Biochemist: The target is UniProt protein B9LUV3: MVSLGLVVARFNDSVTEPMAEAAREAATDRDAVIVDEVSVPGAYDSPLAADRLARRDDVDAVAVVGAIVTGDTDHDHVIASATADKLTQVSLDRDTPVTFGVSGPGMSGAEARERIDKGADAAEAAIDLADELD

The starting antibody Fv is: VH: QVQLVQSGAEVKKPGASVKVSCKGSGYTFTKYTMHWVRQAPGQRLEWIGEIYPGDSNTAYNQKFKGRVTLTVDISASTAYMELSSLRSEDTAVYYCARGKWNYNTGDYMDVWGQGTLVTVSS VL: DVVMTQSPLSLPVTPGEPASISCRSSQSLLMSRGKTYLNWYLQKPGQSPQLLIYGISNTFSGVPDRFSGSGSGTDFTLKISRVEAEDVGVYYCMQFTHNPYTFGQGTKVEIK

Structural biologist: The structures and binding effects, however plausible, are computed rather than measured.

Biochemist: Numbering each chain sequentially, with H: for heavy, L: for light and no prefix for the target, what does L:K35->R/L:F96->Y do?

Structural biologist: It is predicted to weaken binding, so the start remains our template. Neither antibody is placed reliably on the target, so contacts cannot say why.

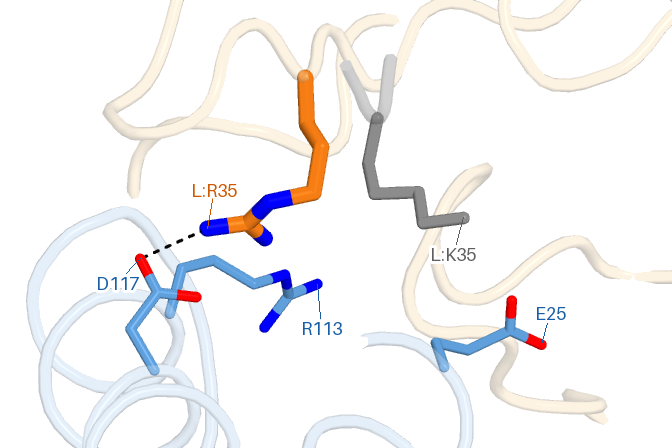
L:K35->R, old side chain gray and new orange, with target E25, R113 and D117 in blue. The close-ups each come from a single predicted structure, whose polar contacts are dashed; some don't hold up in repeat predictions, and the text doesn't count them.

Biochemist: And L:R33->K/L:F96->E?

Structural biologist: Predicted binding is essentially unchanged, and the template stays. The placement is still too uncertain to interpret.

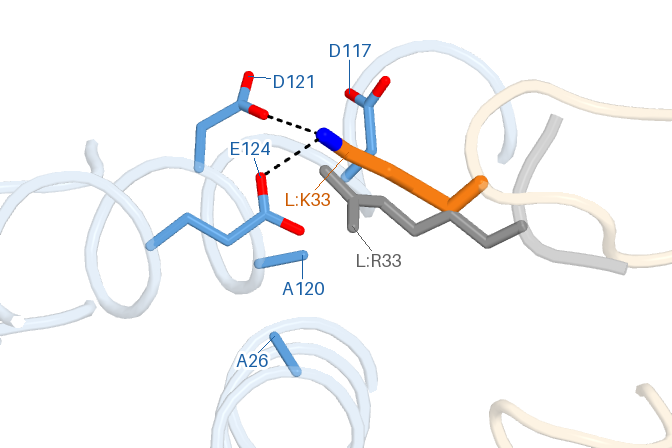
L:R33->K with target D117, A120, D121 and E124.

Biochemist: What about H:N104->R/L:F96->H?

Structural biologist: The modelled interaction gets stronger, making this mutant the template. A definite pose emerges, where H:R104 in CDR-H3 grazes E25 and L:H96 in CDR-L3 has no lasting contact. Arginine may suit the acidic surface, but neither change can take sole credit.

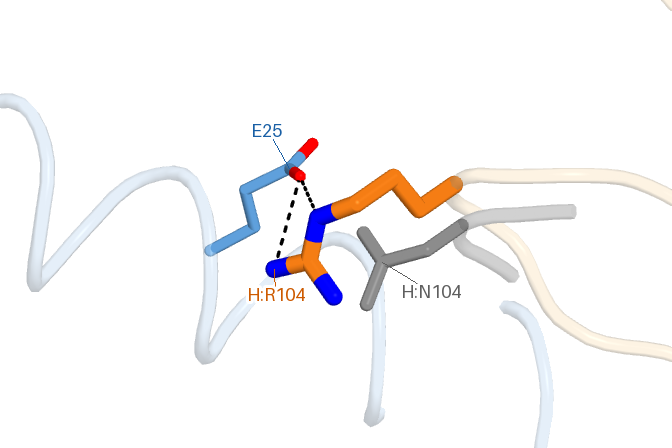
H:N104->R with target E25.

Biochemist: How does H:Y52->F fare?

Structural biologist: Predicted binding is reduced. The template's CDR-H2 tyrosine rests against D13 and S14, whereas with phenylalanine the pose is uncertain. Only a hydroxyl is removed, suggesting that this polar patch prefers a polar partner.

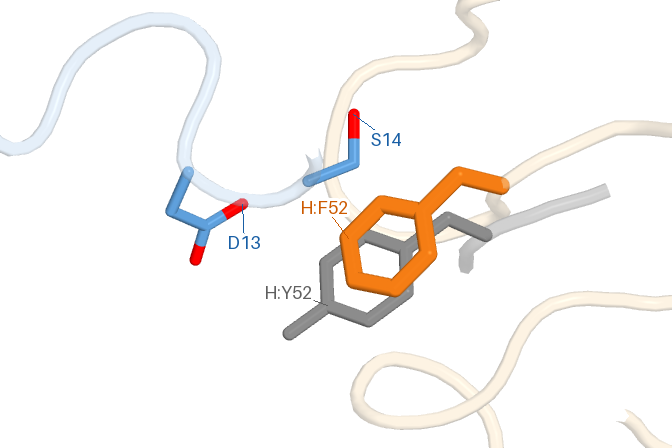
H:Y52->F with target D13 and S14.

Biochemist: And L:R33->H?

Structural biologist: That mutant is far inferior by the score. In CDR-L1, the arginine lies against D117 and A120 and forms salt bridges with D121 and E124. Histidine, shorter and mostly neutral, probably cannot replace those bridges, and no reliable pose remains.

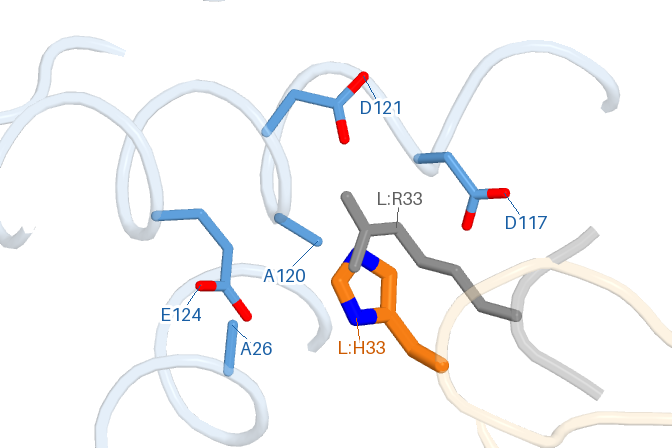
L:R33->H with target D117, A120, D121 and E124.

Biochemist: What happens with H:K31->M/H:R104->N?

Structural biologist: The modelled interaction gets much weaker. H:K31 in CDR-H1 and H:R104 only brush D13 and E25, respectively, yet the mutant has no dependable placement. Losing two positive charges near acidic residues could explain it, though their shares are unknown.

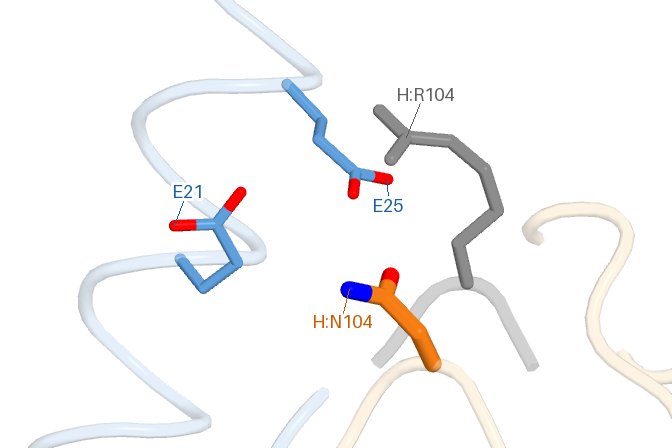
H:R104->N with target E21 and E25.

Biochemist: And with H:T33->D/H:D55->N?

Structural biologist: The pair is predicted to weaken binding greatly, and the pose becomes doubtful. In the template, H:T33 skims R113, while H:D55 in CDR-H2 meets N12 and hydrogen-bonds to S14, despite the like charge of nearby D13. Disturbing those bonds or adding an acid to CDR-H1 might be responsible.

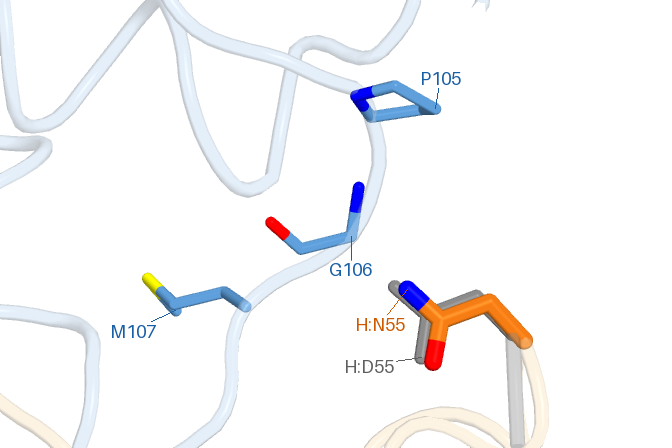
H:D55->N with target P105, G106 and M107, the old binder overlaid on the new pose.

Biochemist: What about H:T33->W/L:N99->Y?

Structural biologist: Predicted binding is greatly improved, and this becomes the template. Where threonine hardly reaches R113, tryptophan presses against both S14 and R113. In CDR-L3, tyrosine trades asparagine's contact with A110 for E114. H:N57 gains a hydrogen bond to the G109 backbone, although L:K35 loses its salt bridge to E25. Together, the larger rings probably fill space better.

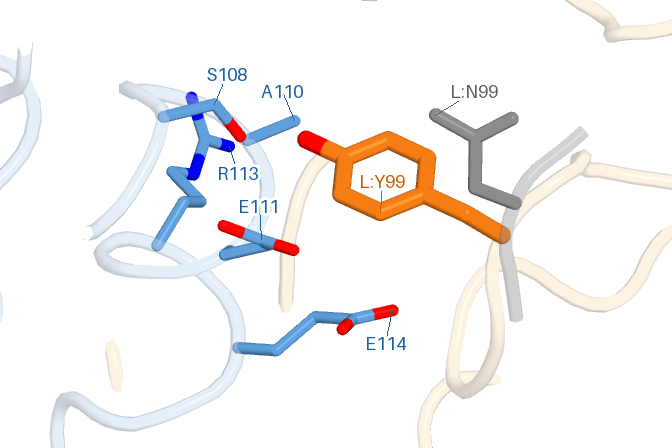
L:N99->Y with target A110, R113 and E114.

Biochemist: How does L:S32->H/L:Y101->L compare?

Structural biologist: It is about level by the score, so the template stands. Histidine hydrogen-bonds to D117 as serine does, and leucine gives up only a glancing contact with R113. L:K35 regains E25, while H:D55 loses a hydrogen bond to the D13 backbone.

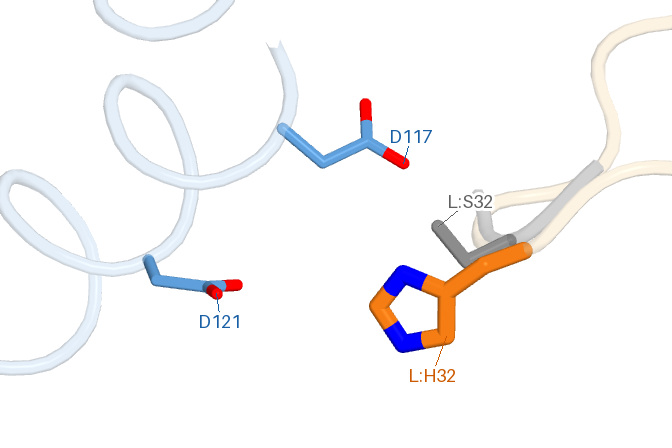
L:S32->H with target D117 and D121.

Biochemist: And H:Y52->H/L:M31->F?

Structural biologist: The modelled interaction stays about as strong, and neither change is kept. Histidine retains contact with S14 but not D13. Phenylalanine in CDR-L1 reaches E114 and I116, where methionine holds nothing steadily, but H:Y103 loses its hydrogen bond to D117. Gains and losses may cancel.

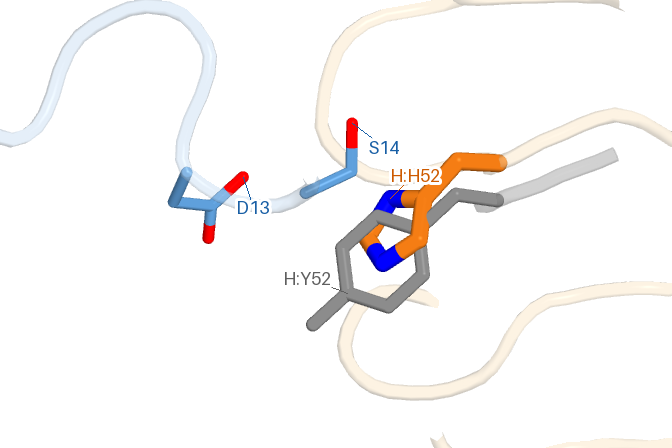
H:Y52->H with target D13 and S14.

Biochemist: What does H:A59->Y/L:M31->W do?

Structural biologist: It is predicted to strengthen binding, and both changes join the template. Alanine in CDR-H2 scarcely meets A110, whereas tyrosine covers S108, G109 and A112. Unlike methionine, tryptophan lies against R113 and E114 and hydrogen-bonds to D117. Elsewhere, H:Y52 gains a hydrogen bond to D13 and L:K35 bridges to E25, while H:N57 leaves G109. Rings offering both breadth and a polar group seem to suit this surface.

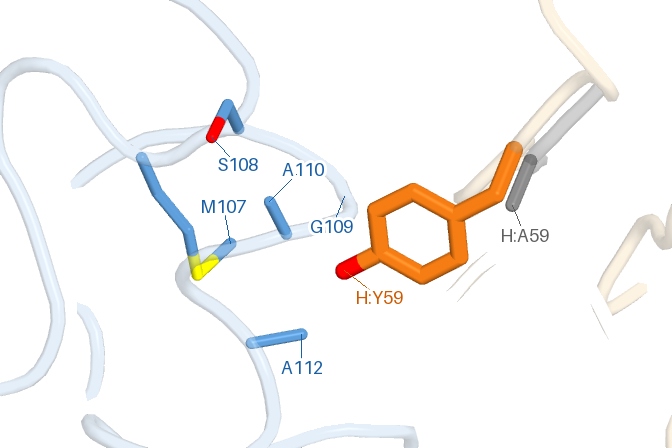
H:A59->Y with target S108, G109, A110 and A112.

Biochemist: And H:Y52->L/L:T97->Q?

Structural biologist: Predicted binding is sharply reduced, with no trustworthy pose. Leucine lacks the ring and hydroxyl with which tyrosine engages D13 and S14. That fits the phenylalanine result, but replacing L:T97, which just grazes R113, may also contribute.

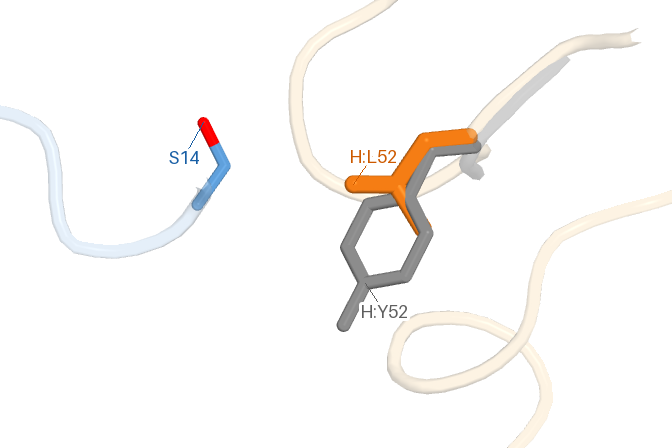
H:Y52->L with target S14, the old binder overlaid on the new pose.

Biochemist: What about L:H96->Q?

Structural biologist: Predicted binding hardly moves, so histidine stays. It hydrogen-bonds to R113 through its backbone, whereas glutamine only skims that residue. H:Y52 lets go of D13, but a new hydrogen bond from H:N102 to E21 may compensate.

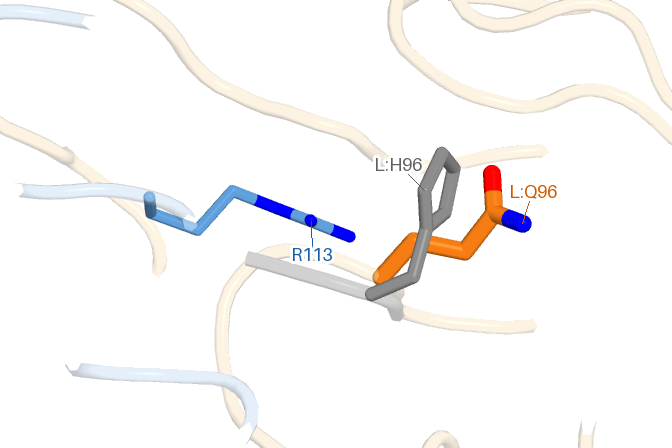
L:H96->Q with target R113.

Biochemist: How does H:Y52->N/H:N57->S fare?

Structural biologist: By the score it roughly matches the template and is not adopted. The pose shifts: asparagine hydrogen-bonds to N12 and S14, replacing tyrosine's hold on D13 and S14, and serine bonds to R115 where H:N57 bonds to S14. Mutants with a polar replacement for H:Y52 thus hold level while nonpolar ones fall, suggesting polarity matters, although only phenylalanine appears alone.

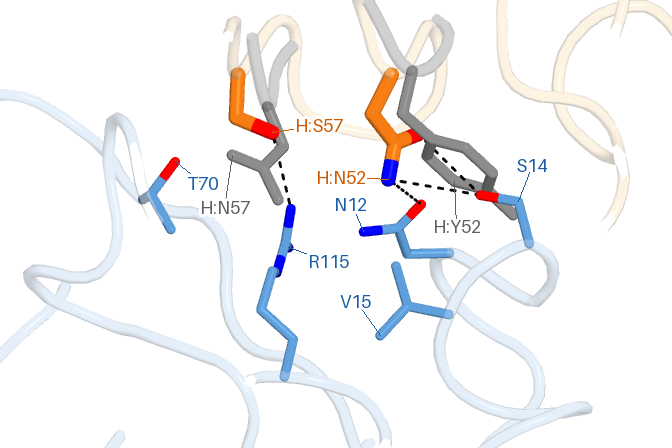
H:Y52->N/H:N57->S with target N12, S14, V15 and R115, the old binder overlaid on the new pose.

Biochemist: Which design ranks highest overall?

Structural biologist: The one carrying H:T33->W/H:A59->Y/H:N104->R/L:M31->W/L:F96->H/L:N99->Y, confidently placed and far superior to the start by the score: VH: QVQLVQSGAEVKKPGASVKVSCKGSGYTFTKYWMHWVRQAPGQRLEWIGEIYPGDSNTYYNQKFKGRVTLTVDISASTAYMELSSLRSEDTAVYYCARGKWNYRTGDYMDVWGQGTLVTVSS VL: DVVMTQSPLSLPVTPGEPASISCRSSQSLLWSRGKTYLNWYLQKPGQSPQLLIYGISNTFSGVPDRFSGSGSGTDFTLKISRVEAEDVGVYYCMQHTHYPYTFGQGTKVEIK

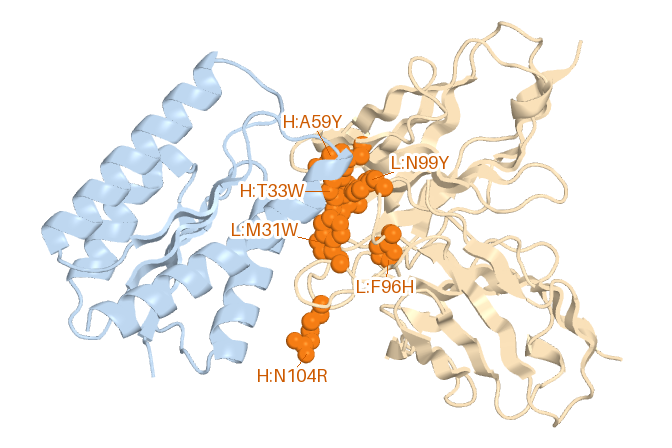
The final complex, target pale blue and binder pale orange, with side chains differing from the start as orange spheres.

Biochemist: So what does this target want from a binder?

Structural biologist: The predictions favor positive side chains facing its acids: L:R33 at D121 and E124, H:R104 and L:K35 at E25, and H:K31 at D13. They also favor large aromatics across its helices. H:W101 and H:Y103 together cover P18, E21, A22 and I116, while L:W31, L:Y37 and L:Y99 surround R113, H:Y59 lies over G109, and H:W33 meets S14. The N12 to S14 stretch appears to want hydrogen-bonding partners such as H:Y52, H:D55 and H:N57, and D117 takes bonds from L:W31, L:S32 and H:Y103.

The predictions argue against nonpolar replacements for H:Y52, histidine in place of L:R33, neutralizing H:K31 and H:R104 together, and moving the acid from H:D55 to heavy-chain position 33.